Side-chain swaps in an antibody Fv modelled against a HicA toxin

The target, a HicA-family addiction module toxin from a Chloroflexota bacterium: MLISEARAVAKRDNRVDAMRRNPSSVRFDDLCRLLEDHGFTMRPHSGGSHRVFRHPQLADNLSIPERRPAVRAVYVKKALRAIDAIEEE

The starting Fv: VH: QVQLQQSGAELVRPGTSVKVSCKASGYTFTKRTIQWIKQRPGQGLEWIGVIYPGSGSTDYNANFKGKATLTADKSSSIVYMQLSSLTSDDSAVYFCARLDYYYYYAIAYWGQGTTLTVSS VL: DVVMTQTPLSLPVSLGDQASISCSSSQSLVQFSGNNFLHWYLQKPGQSPKLLIYKASNRESGVPDRFSGSGSGTYFTLKISRVEAEDLGVYFCSQNGLFPGTFGGGTKLEIK

Predicted complex (target, then binder):
């Protein structure tokens, strides 16, 4: 039992903790990659600056505006809250 | 061992509704989504929608909004798909399916299929 | 929606032949993770589809190494180095990195 619990803990995503500590320095591509790795599916390109993500456990879409060199911290925090709300096994 | 057991074949008349079931076992039912896929002869495979049984949250292909309704019964570990206002275009084999979430998000587990025939 | 186009629609072979099936997508399937969320399934007669290859090139457990997948972006190939009788059926490519998930029209691998 401890080995399988250690594996679950070892698969914990350190990127979430890093982005939580410094949300003002998160690149758009890195946030999108994190969302995809946590089960979000992106809508096809809409022509705008926003990328829209869906997760089947969540009622609301997550809209993230593309911005360089970093996404505004408010959207990073919104994305991290969405990830926190997802139940993963 | 993950298993998805679907209800049996249906022969129904146009204009009616039908409810197909998918009983899940071998995993925590409320923690994983169930997908539904339509297969018509010669028309390939078409994704219908997904349900998360933990909350009942659903998402649908636009082509099936108003046609398909997904629900879940947590106590029995069964997902239902209701198809309404049936026409001959709804005649197909319908699969419930589940992703493998740890490694690749591909559809790794498929039910055996339920054949629906809509006949006047 | 992302359109998946498979060729050929029918592929007659002799046992022991090499077989090659192509799949193209109307949009790039490369995700921000660098993965191509393109998968291959085999549906044998009277059965449900079964996963063969995930993320373009990775064999599912229990799939013989005569199956190989390759490609990236908008063009993908499934190859079978020596066709066996158990390989006959319909092959589907699919993508599920962009909502909604979509499937190719299928390629029937059959004996000449």
């Amino acid at each position: 039992m401890l080995i399988s619990e250690a594996r679950a803990v070892a698969k914990r995503d350190n990127r979430v903790d890093a982005m939580r500590r410094n949300p003002s320095s998160v690149r758009f591509d890195d946030l999108c990659r994190l969302l995809e790795d946590h089960g979000f599916t992106m809508r096809p390109h809409s022509g705008g600056s926003h990328r829209v993500f869906r997760h089947p456990q969540l009622a609301d879409n997550l809209s993230i505006p593309e911005r360089r060199p970093a996404v505004r911290a408010v959207y990073v925090k919104k994305a991290l809250r969405a990830i926190d709300a997802i139940e993963e096994e | 061992q993950v298993q998805l057991q679907q209800s049996g074949a249906e022969l129904v008349r146009p204009g009616t509704s039908v409810k197909v079931s998918c009983k899940a076992s071998g995993y925590t039912f409320t923690k994983r989504t169930i997908q539904w896929i339509k297969q018509r002869p010669g028309q390939g495979l078409e994704w219908i929608g997904v349900i998360y049984p933990g909350s009942g949250s659903t998402d649908y292909n636009a082509n099936f909004k108003g046609k398909a309704t997904l629900t879940a019964d947590k106590s029995s570990s069964i997902v239902y798909m209701q198809l309404s206002s049936l026409t001959s275009d709804d005649s197909a084999v319908y699969f419930c399916a589940r992703l493998d979430y740890y490694y690749y998000y591909a559809i790794a587990y498929w039910g055996q299929g339920t054949t629906l025939t809509v006949s006047s | 929606d992302v359109v998946m186009t498979q060729t050929p629609l029918s592929l007659p072979v002799s046992l022991g032949d090499q077989a090659s099936i192509s799949c193209s997508s109307s949009q790039s399937l490369v995700q921000f993770s660098g993965n191509n969320f393109l998968h291959w399934y085999l549906q044998k007669p009277g059965q449900s589809p079964k996963l063969l290859i995930y993320k373009a090139s990775n064999r599912e457990s229990g799939v013989p190494d005569r199956f190989s997948g390759s490609g990236s972006g908008t063009y993908f190939t499934l190859k079978i180095s020596r066709v066996e009788a158990e390989d006959l059926g319909v092959y589907f490519c699919s993508q599920n990195g962009l909502f909604p998930g979509t499937f190719g029209g299928g390629t029937k691998l059959e004996i000449k």

In the starting model, VL lay against the target helix bearing Phe28 to Glu36 and the loop around Met42, while VH covered the Arg54 to Gln57 loop and the acidic tail at Glu87 and Glu89. Numbering is sequential along each chain; residues marked VH or VL are the binder's, and all others are the target's. Every structure and binding effect described here was computed, and none was measured.

The first step swapped VH Ser55 to Ile, VL Ser33 to Val and VL Gly97 to Ile. VH Ser55 had grazed Gln57, VL Ser33 had made a backbone hydrogen bond to Glu36, and VL Gly97 had brushed Thr41 and Met42. Predicted binding went down. No reliable complex emerged; branched side chains may have crowded these small sites.

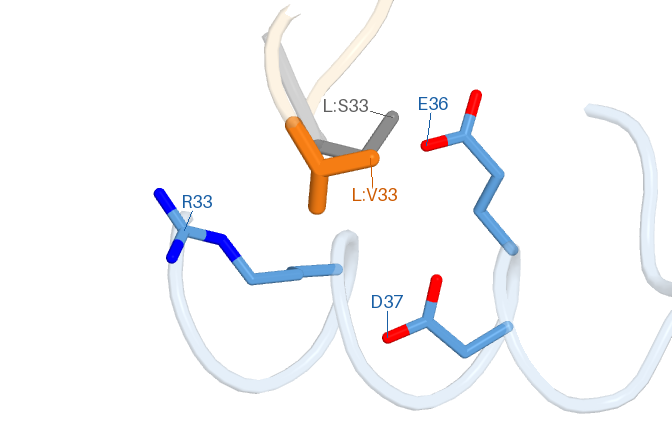
VL Ser33 to Val near Arg33, Glu36 and Asp37, with the old side chain gray, the new one orange and target residues blue. These views use one predicted model apiece and draw its polar contacts as dashes; only those that persist from model to model count as bonds in the text.

Step two swapped VH Arg32 to Lys, at the edge of Glu89, and VL Phe32 to Thr. That CDR-L1 ring had rested against Phe28, Asp29, Cys32, Arg33, Glu36 and Met42. Predicted affinity stood below that of the current lead, still the starting design. The binding geometry was uncertain, but threonine probably could not cover so broad a patch.

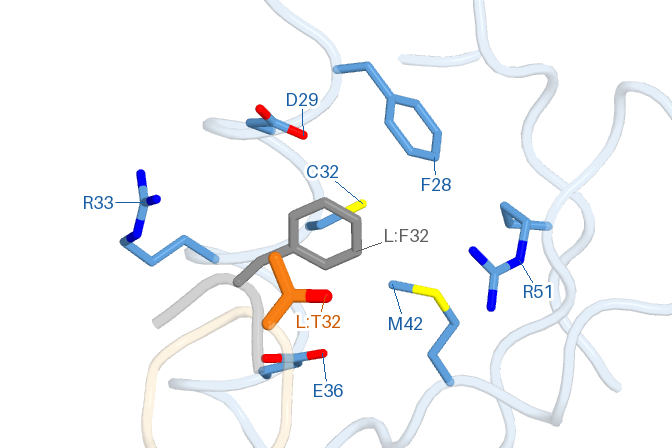
VL Phe32 to Thr beside Phe28, Cys32, Arg33 and Met42.

Step three swapped VL Phe32 to His alone, on the same patch. The result was poorer predicted binding. Although the model could not place the Fv dependably, this suggested that a smaller, more polar ring was no substitute for phenylalanine.

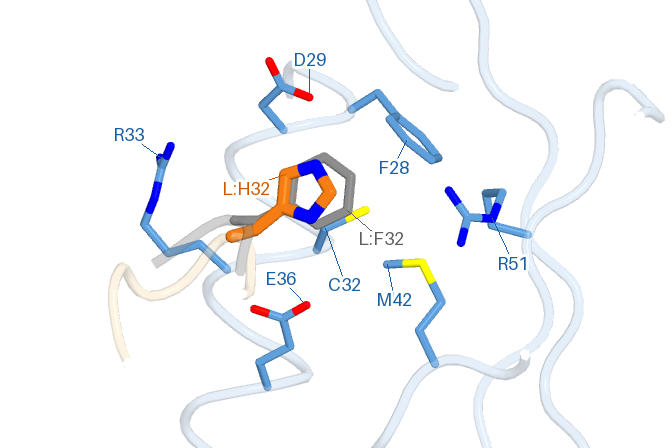
VL Phe32 to His beside Phe28, Cys32, Arg33 and Met42.

Step four swapped VH Thr28 to Ile, VL Asn96 to Asp and VL Gly97 to Arg. The threonine had hydrogen-bonded to Glu89, and the CDR-L3 pair had lightly touched the Thr41 region. Modelled binding fell. With no trustworthy structure, the lost hydroxyl and the new charges remained equally plausible causes.

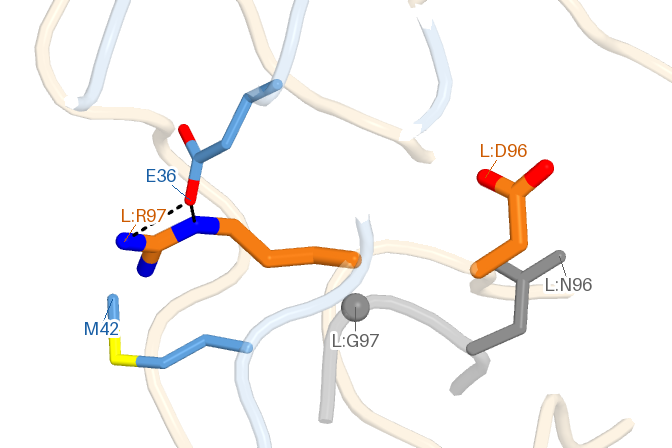
VL Gly97 to Arg and VL Asn96 to Asp near Glu36 and Met42.

Step five swapped VH Lys31 to Leu, VL Ser33 to His and VL Leu98 to Ile, at positions that had contacted Glu89, Glu36 and Met42, respectively. Computed affinity came out below the current lead's. The arrangement was unresolved, though removing a positive charge beside the acidic tail may have contributed.

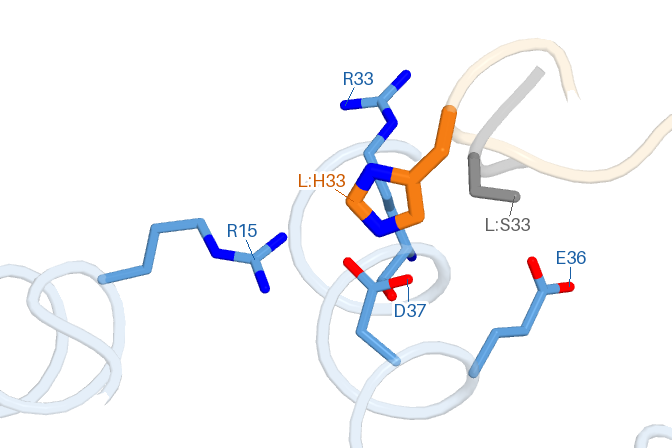
VL Ser33 to His, laid onto the earlier design's pose, near Arg33, Glu36 and Asp37.

Step six swapped VH Val50 to Ile, VH Tyr52 to Trp and VH Tyr102 to Glu. The valine had touched Pro56, VH Tyr52 had lain against Gln57 and hydrogen-bonded to Glu87, and VH Tyr102 had skimmed Glu89. Overall, predicted binding was essentially unaffected, and the swaps were not kept. The tryptophan spread along the Arg54 to Ala59 loop with hydrogen bonds to its backbone, and the glutamate paired with Arg7. Losing the Glu87 bond and position 50's contact with Pro56 may have offset these gains.

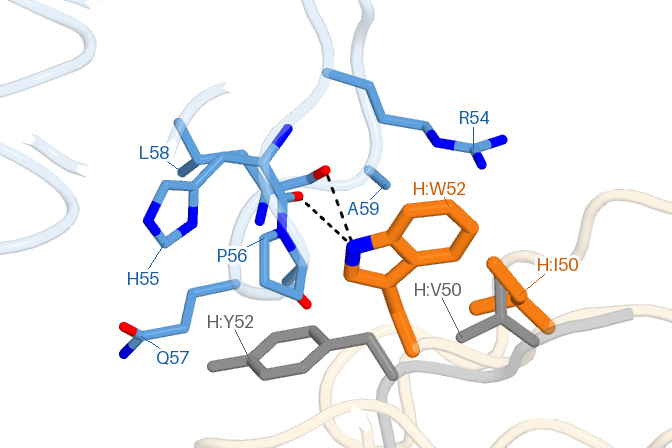
VH Tyr52 to Trp and VH Val50 to Ile along Arg54 to Ala59, with the old binder laid onto the new pose.

Step seven swapped VH Tyr105 to Phe, VL Phe37 to Tyr and VL Leu98 to Tyr. The first had just reached Gly39, the second had no stable contact, and the third had leaned on Met42. Predicted binding went up, and this became the current lead. In a shifted pose, VH Phe105 covered Gly39 and Thr41, VL Tyr37 hydrogen-bonded to Arg7 and Glu36, and VL Tyr98 spanned Met42 to Pro44. Wider ring contacts and a well-placed hydroxyl probably helped, though their shares could not be separated.

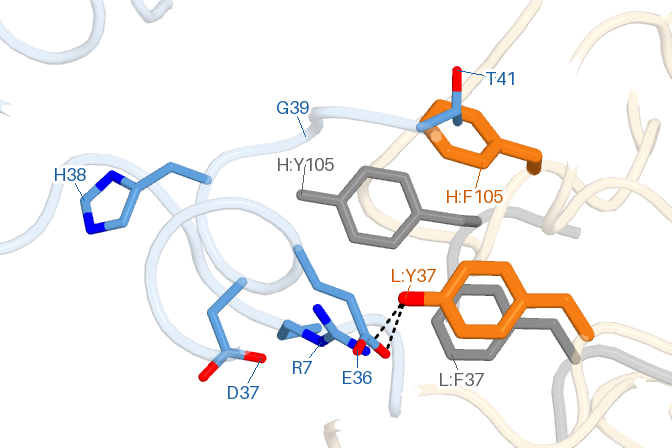
VH Tyr105 to Phe and VL Phe37 to Tyr near Arg7, Glu36, Gly39 and Thr41.

Step eight swapped VL Phe99 to Arg. The phenylalanine had lain against Arg54 and shared a main-chain hydrogen bond with Met42. Predicted affinity stood far below that of the current lead. The arginine sat close to Arg54, the pose moved, and VH Asp59 lost its salt bridge to that residue. Repulsion between like charges was the likely cause.

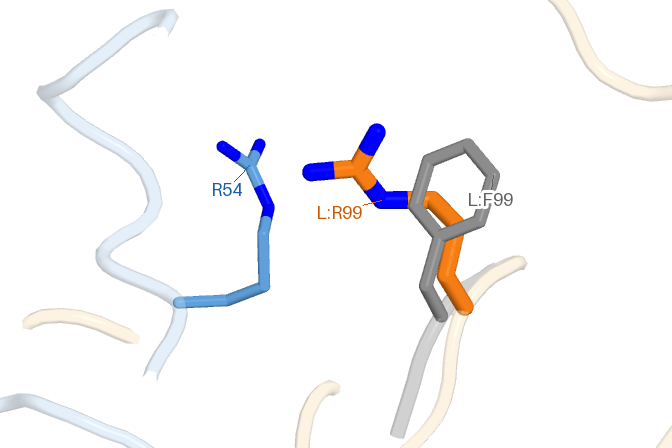
VL Phe99 to Arg beside Arg54, with the old binder laid onto the new pose.

Step nine swapped VH Tyr103 to Pro and VL Tyr98 to Asn, replacing rings that had touched Ile3 and Met42 to Pro44, respectively. The upshot was much poorer predicted binding. No credible complex was obtained; proline may have distorted CDR-H3, and asparagine offered little nonpolar surface.

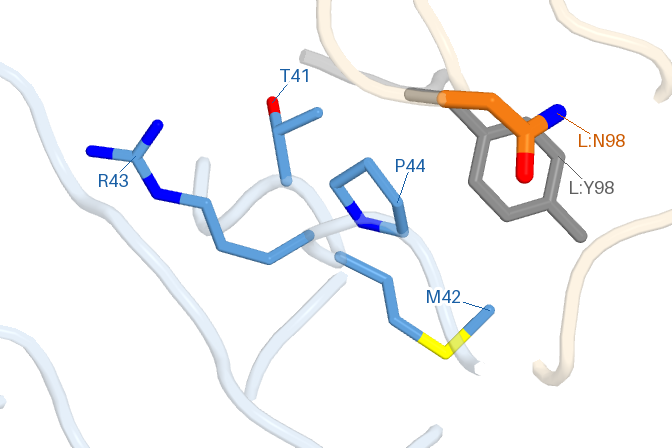
VL Tyr98 to Asn beside Thr41, Met42, Arg43 and Pro44.

Step ten swapped VL Asn96 to Ile, where contact with Thr41 had been marginal. Modelled binding declined. The isoleucine was just as peripheral, and scattered gains and losses elsewhere did not explain the drop.

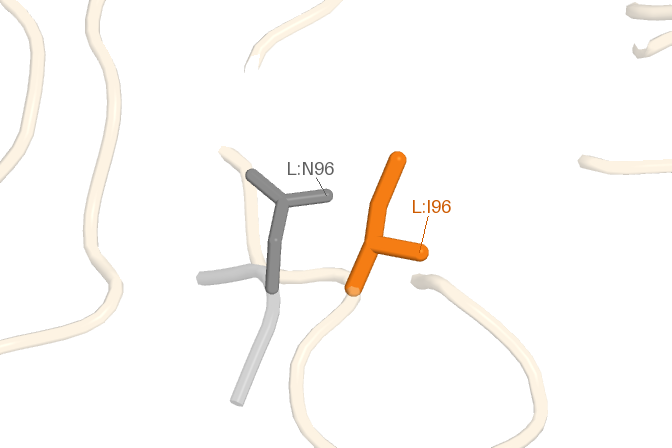
VL Asn96 to Ile, with no target residue close enough to be drawn.

Step eleven swapped VH Thr33 to Ser, VH Tyr104 to Gly and VL Glu60 to Ala. These had rested on Pro56, rested on Arg7, and brushed Met1 and Ile3, respectively. Computed affinity fell well short of the current lead's. None of the smaller residues held a contact and the pose shifted, suggesting that too much supporting surface had been removed.

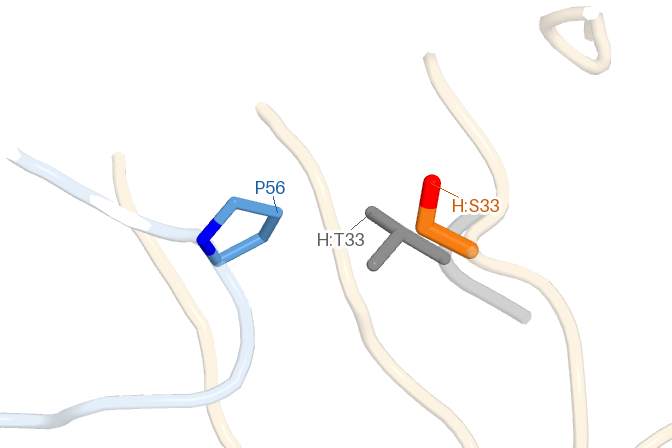
VH Thr33 to Ser beside Pro56.

Step twelve swapped VH Tyr104 to Asn, VL Gln31 to His and VL Tyr98 to Asn, which had met Arg7, Glu36 and Met42 to Pro44, respectively. The net effect was far weaker predicted binding. The Fv moved, leaving VH Asn104 glancing off His55, Pro56 and Ile86, VL His31 against Thr41, and VL Asn98 disengaged. New polar contacts at the target's tail apparently could not replace the lost ring packing.

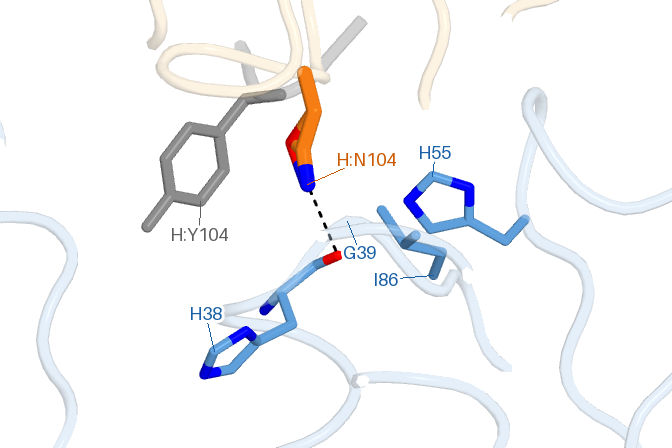
VH Tyr104 to Asn near His38, Gly39, His55 and Ile86, with the old binder laid onto the new pose.

Step thirteen swapped VH Thr33 to Tyr, over Pro56, and VL Phe32 to Val, on the helical patch around Cys32. Predicted binding went down. The tyrosine added hydrogen bonds to His55 and Gln57, but the valine reached only Asp29 and Cys32. Losing Arg33 and Met42 there, along with VH Tyr52's bond to Glu87, probably outweighed the gain.

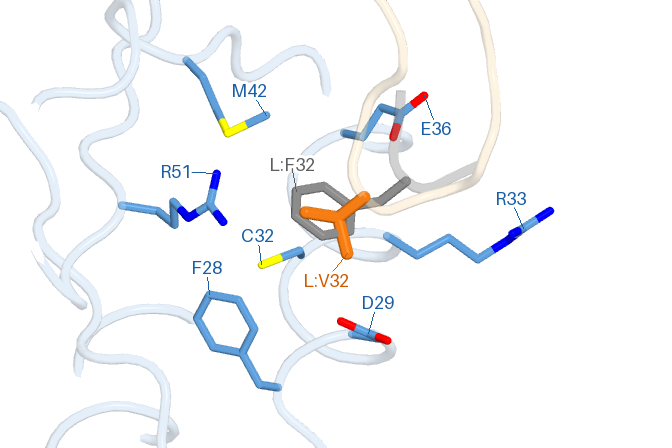
VL Phe32 to Val beside Asp29, Cys32, Arg33 and Met42.

Step fourteen swapped VL Ala56 to Val, at a CDR-L2 position with no persistent target contact. Predicted affinity rose above that of the current lead, and the swap was kept. The valine also stayed clear of the target, so the contacts did not explain the gain.

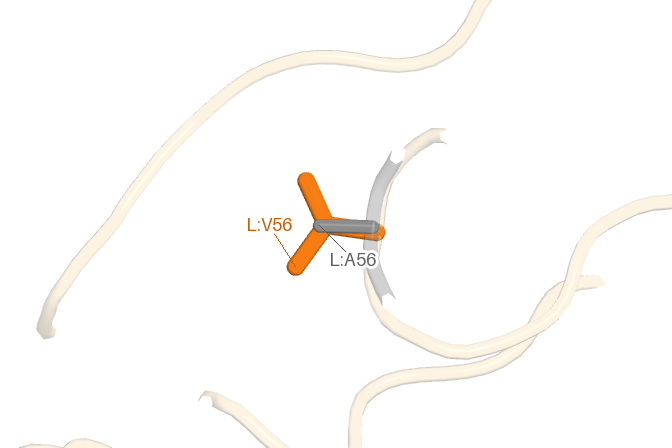
VL Ala56 to Val, with no target residue near enough to be drawn.

Step fifteen swapped VH Lys31 to Arg. The lysine had formed a salt bridge with Glu87 and lain against Glu89. The outcome was much poorer predicted binding. Arginine kept the Glu89 contact but not the bridge, and VL Val2 and VL Gln27 came away from Pro44. Side-chain shape seemed to matter as well as charge.

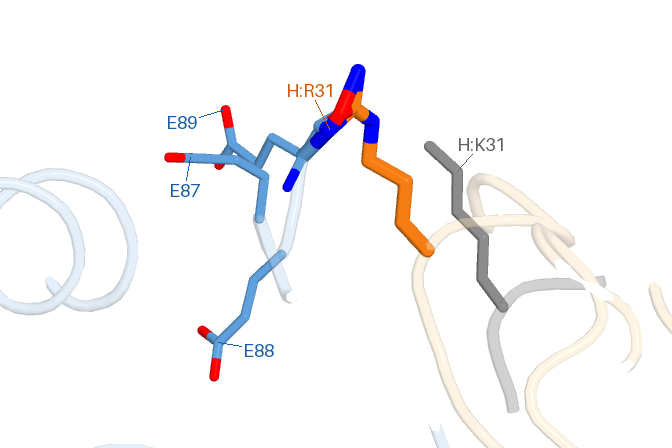
VH Lys31 to Arg beside Glu87, Glu88 and Glu89.

Step sixteen swapped VH Arg32 to Gln and VL Tyr98 to Phe. The arginine had grazed Ile3, and the tyrosine had covered Met42 to Pro44. Modelled binding improved, making this the current lead. The glutamine held no contact, the phenylalanine retained Met42 and Pro44, and VH Asp59 gained packing against Arg54. The hydroxyl thus appeared dispensable, although either swap could have supplied the gain.

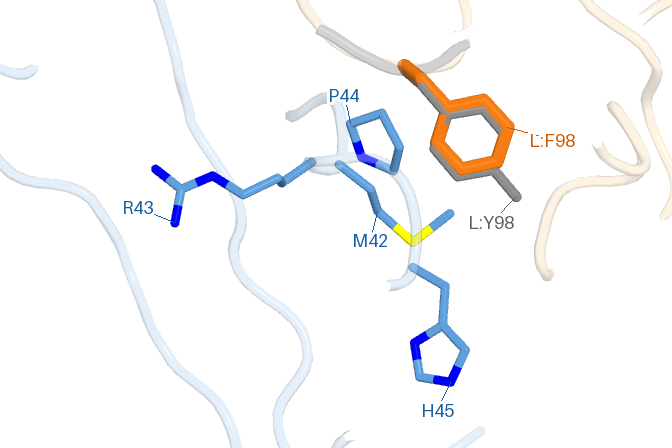
VL Tyr98 to Phe beside Met42, Arg43, Pro44 and His45.

Step seventeen swapped VH Thr33 to Asn, VL Phe98 to Tyr and VL Phe99 to Arg. These had touched Pro56, Met42 and Pro44, and Thr41 to Arg43 plus Arg54, respectively. Predicted affinity stood far beneath the current lead's. The model settled on no reliable placement, but step eight pointed to the arginine as the likeliest cause.

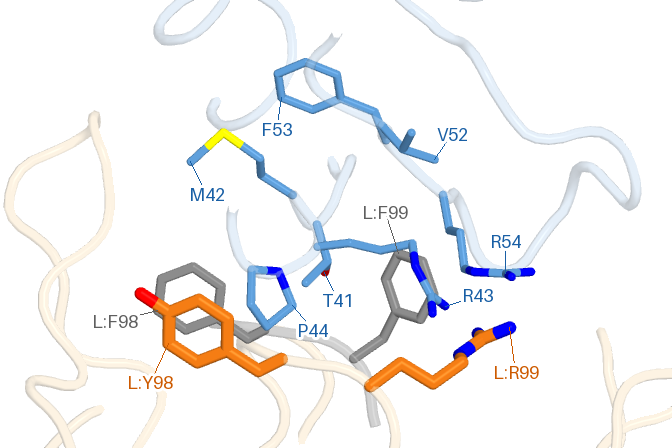
VL Phe99 to Arg and VL Phe98 to Tyr near Met42, Arg43, Pro44 and Arg54.

Step eighteen swapped VH Tyr101 to Leu, VL Ser33 to Arg and VL Phe98 to Met. The rings had lain on Gly39 and on Met42 and Pro44, and the serine had hydrogen-bonded to Glu36. On balance, predicted binding was far poorer. The structure was too uncertain to assign a cause, though two flat rings and a compact hydrogen-bond donor had gone together.

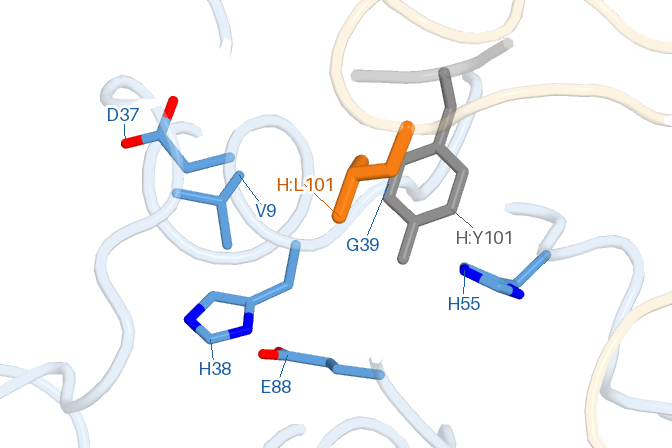
VH Tyr101 to Leu near Val9, His38, Gly39 and His55.

The best design came from step sixteen, with a confidently modelled interface and far better predicted binding than the start. It carried VH Arg32 to Gln, VH Tyr105 to Phe, VL Phe37 to Tyr, VL Ala56 to Val and VL Leu98 to Phe.

Its sequence: VH: QVQLQQSGAELVRPGTSVKVSCKASGYTFTKQTIQWIKQRPGQGLEWIGVIYPGSGSTDYNANFKGKATLTADKSSSIVYMQLSSLTSDDSAVYFCARLDYYYYFAIAYWGQGTTLTVSS VL: DVVMTQTPLSLPVSLGDQASISCSSSQSLVQFSGNNYLHWYLQKPGQSPKLLIYKVSNRESGVPDRFSGSGSGTYFTLKISRVEAEDLGVYFCSQNGFFPGTFGGGTKLEIK

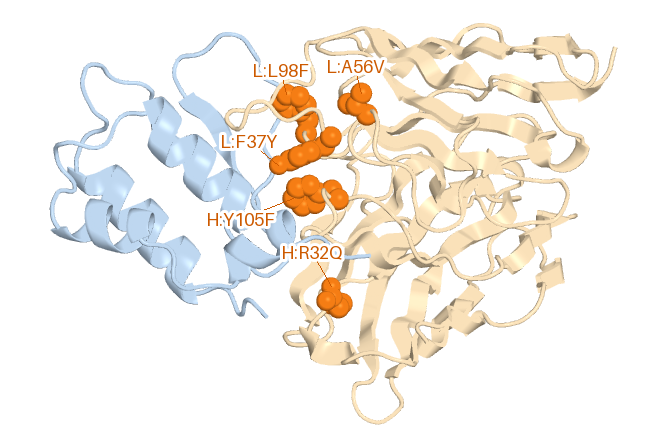
The whole final complex, with the target pale blue, the binder pale orange and side chains that differ from the start as orange spheres.

For this target, the predictions favored aromatic rings at the core: VL Phe32 on the Phe28 to Arg33 helix and Met42, VL Phe98 on Met42 and Pro44, and VL Phe99 against Arg54. VH Tyr101 and VH Phe105 around Gly39 extended that surface. The favored polar partners were hydroxyls at VL Ser33 and VL Tyr37 for Glu36, an acid at VH Asp59 for Arg54, and lysine at VH position 31 beside the acidic tail. Single swaps argued against arginine at VL 99 or VH 31, histidine at VL 32 and isoleucine at VL 96. Less directly, combined swaps argued against shrinking the contacting rings or enlarging VL Ser33 and VL Gly97, whose backbones bonded to Glu36 and Met42.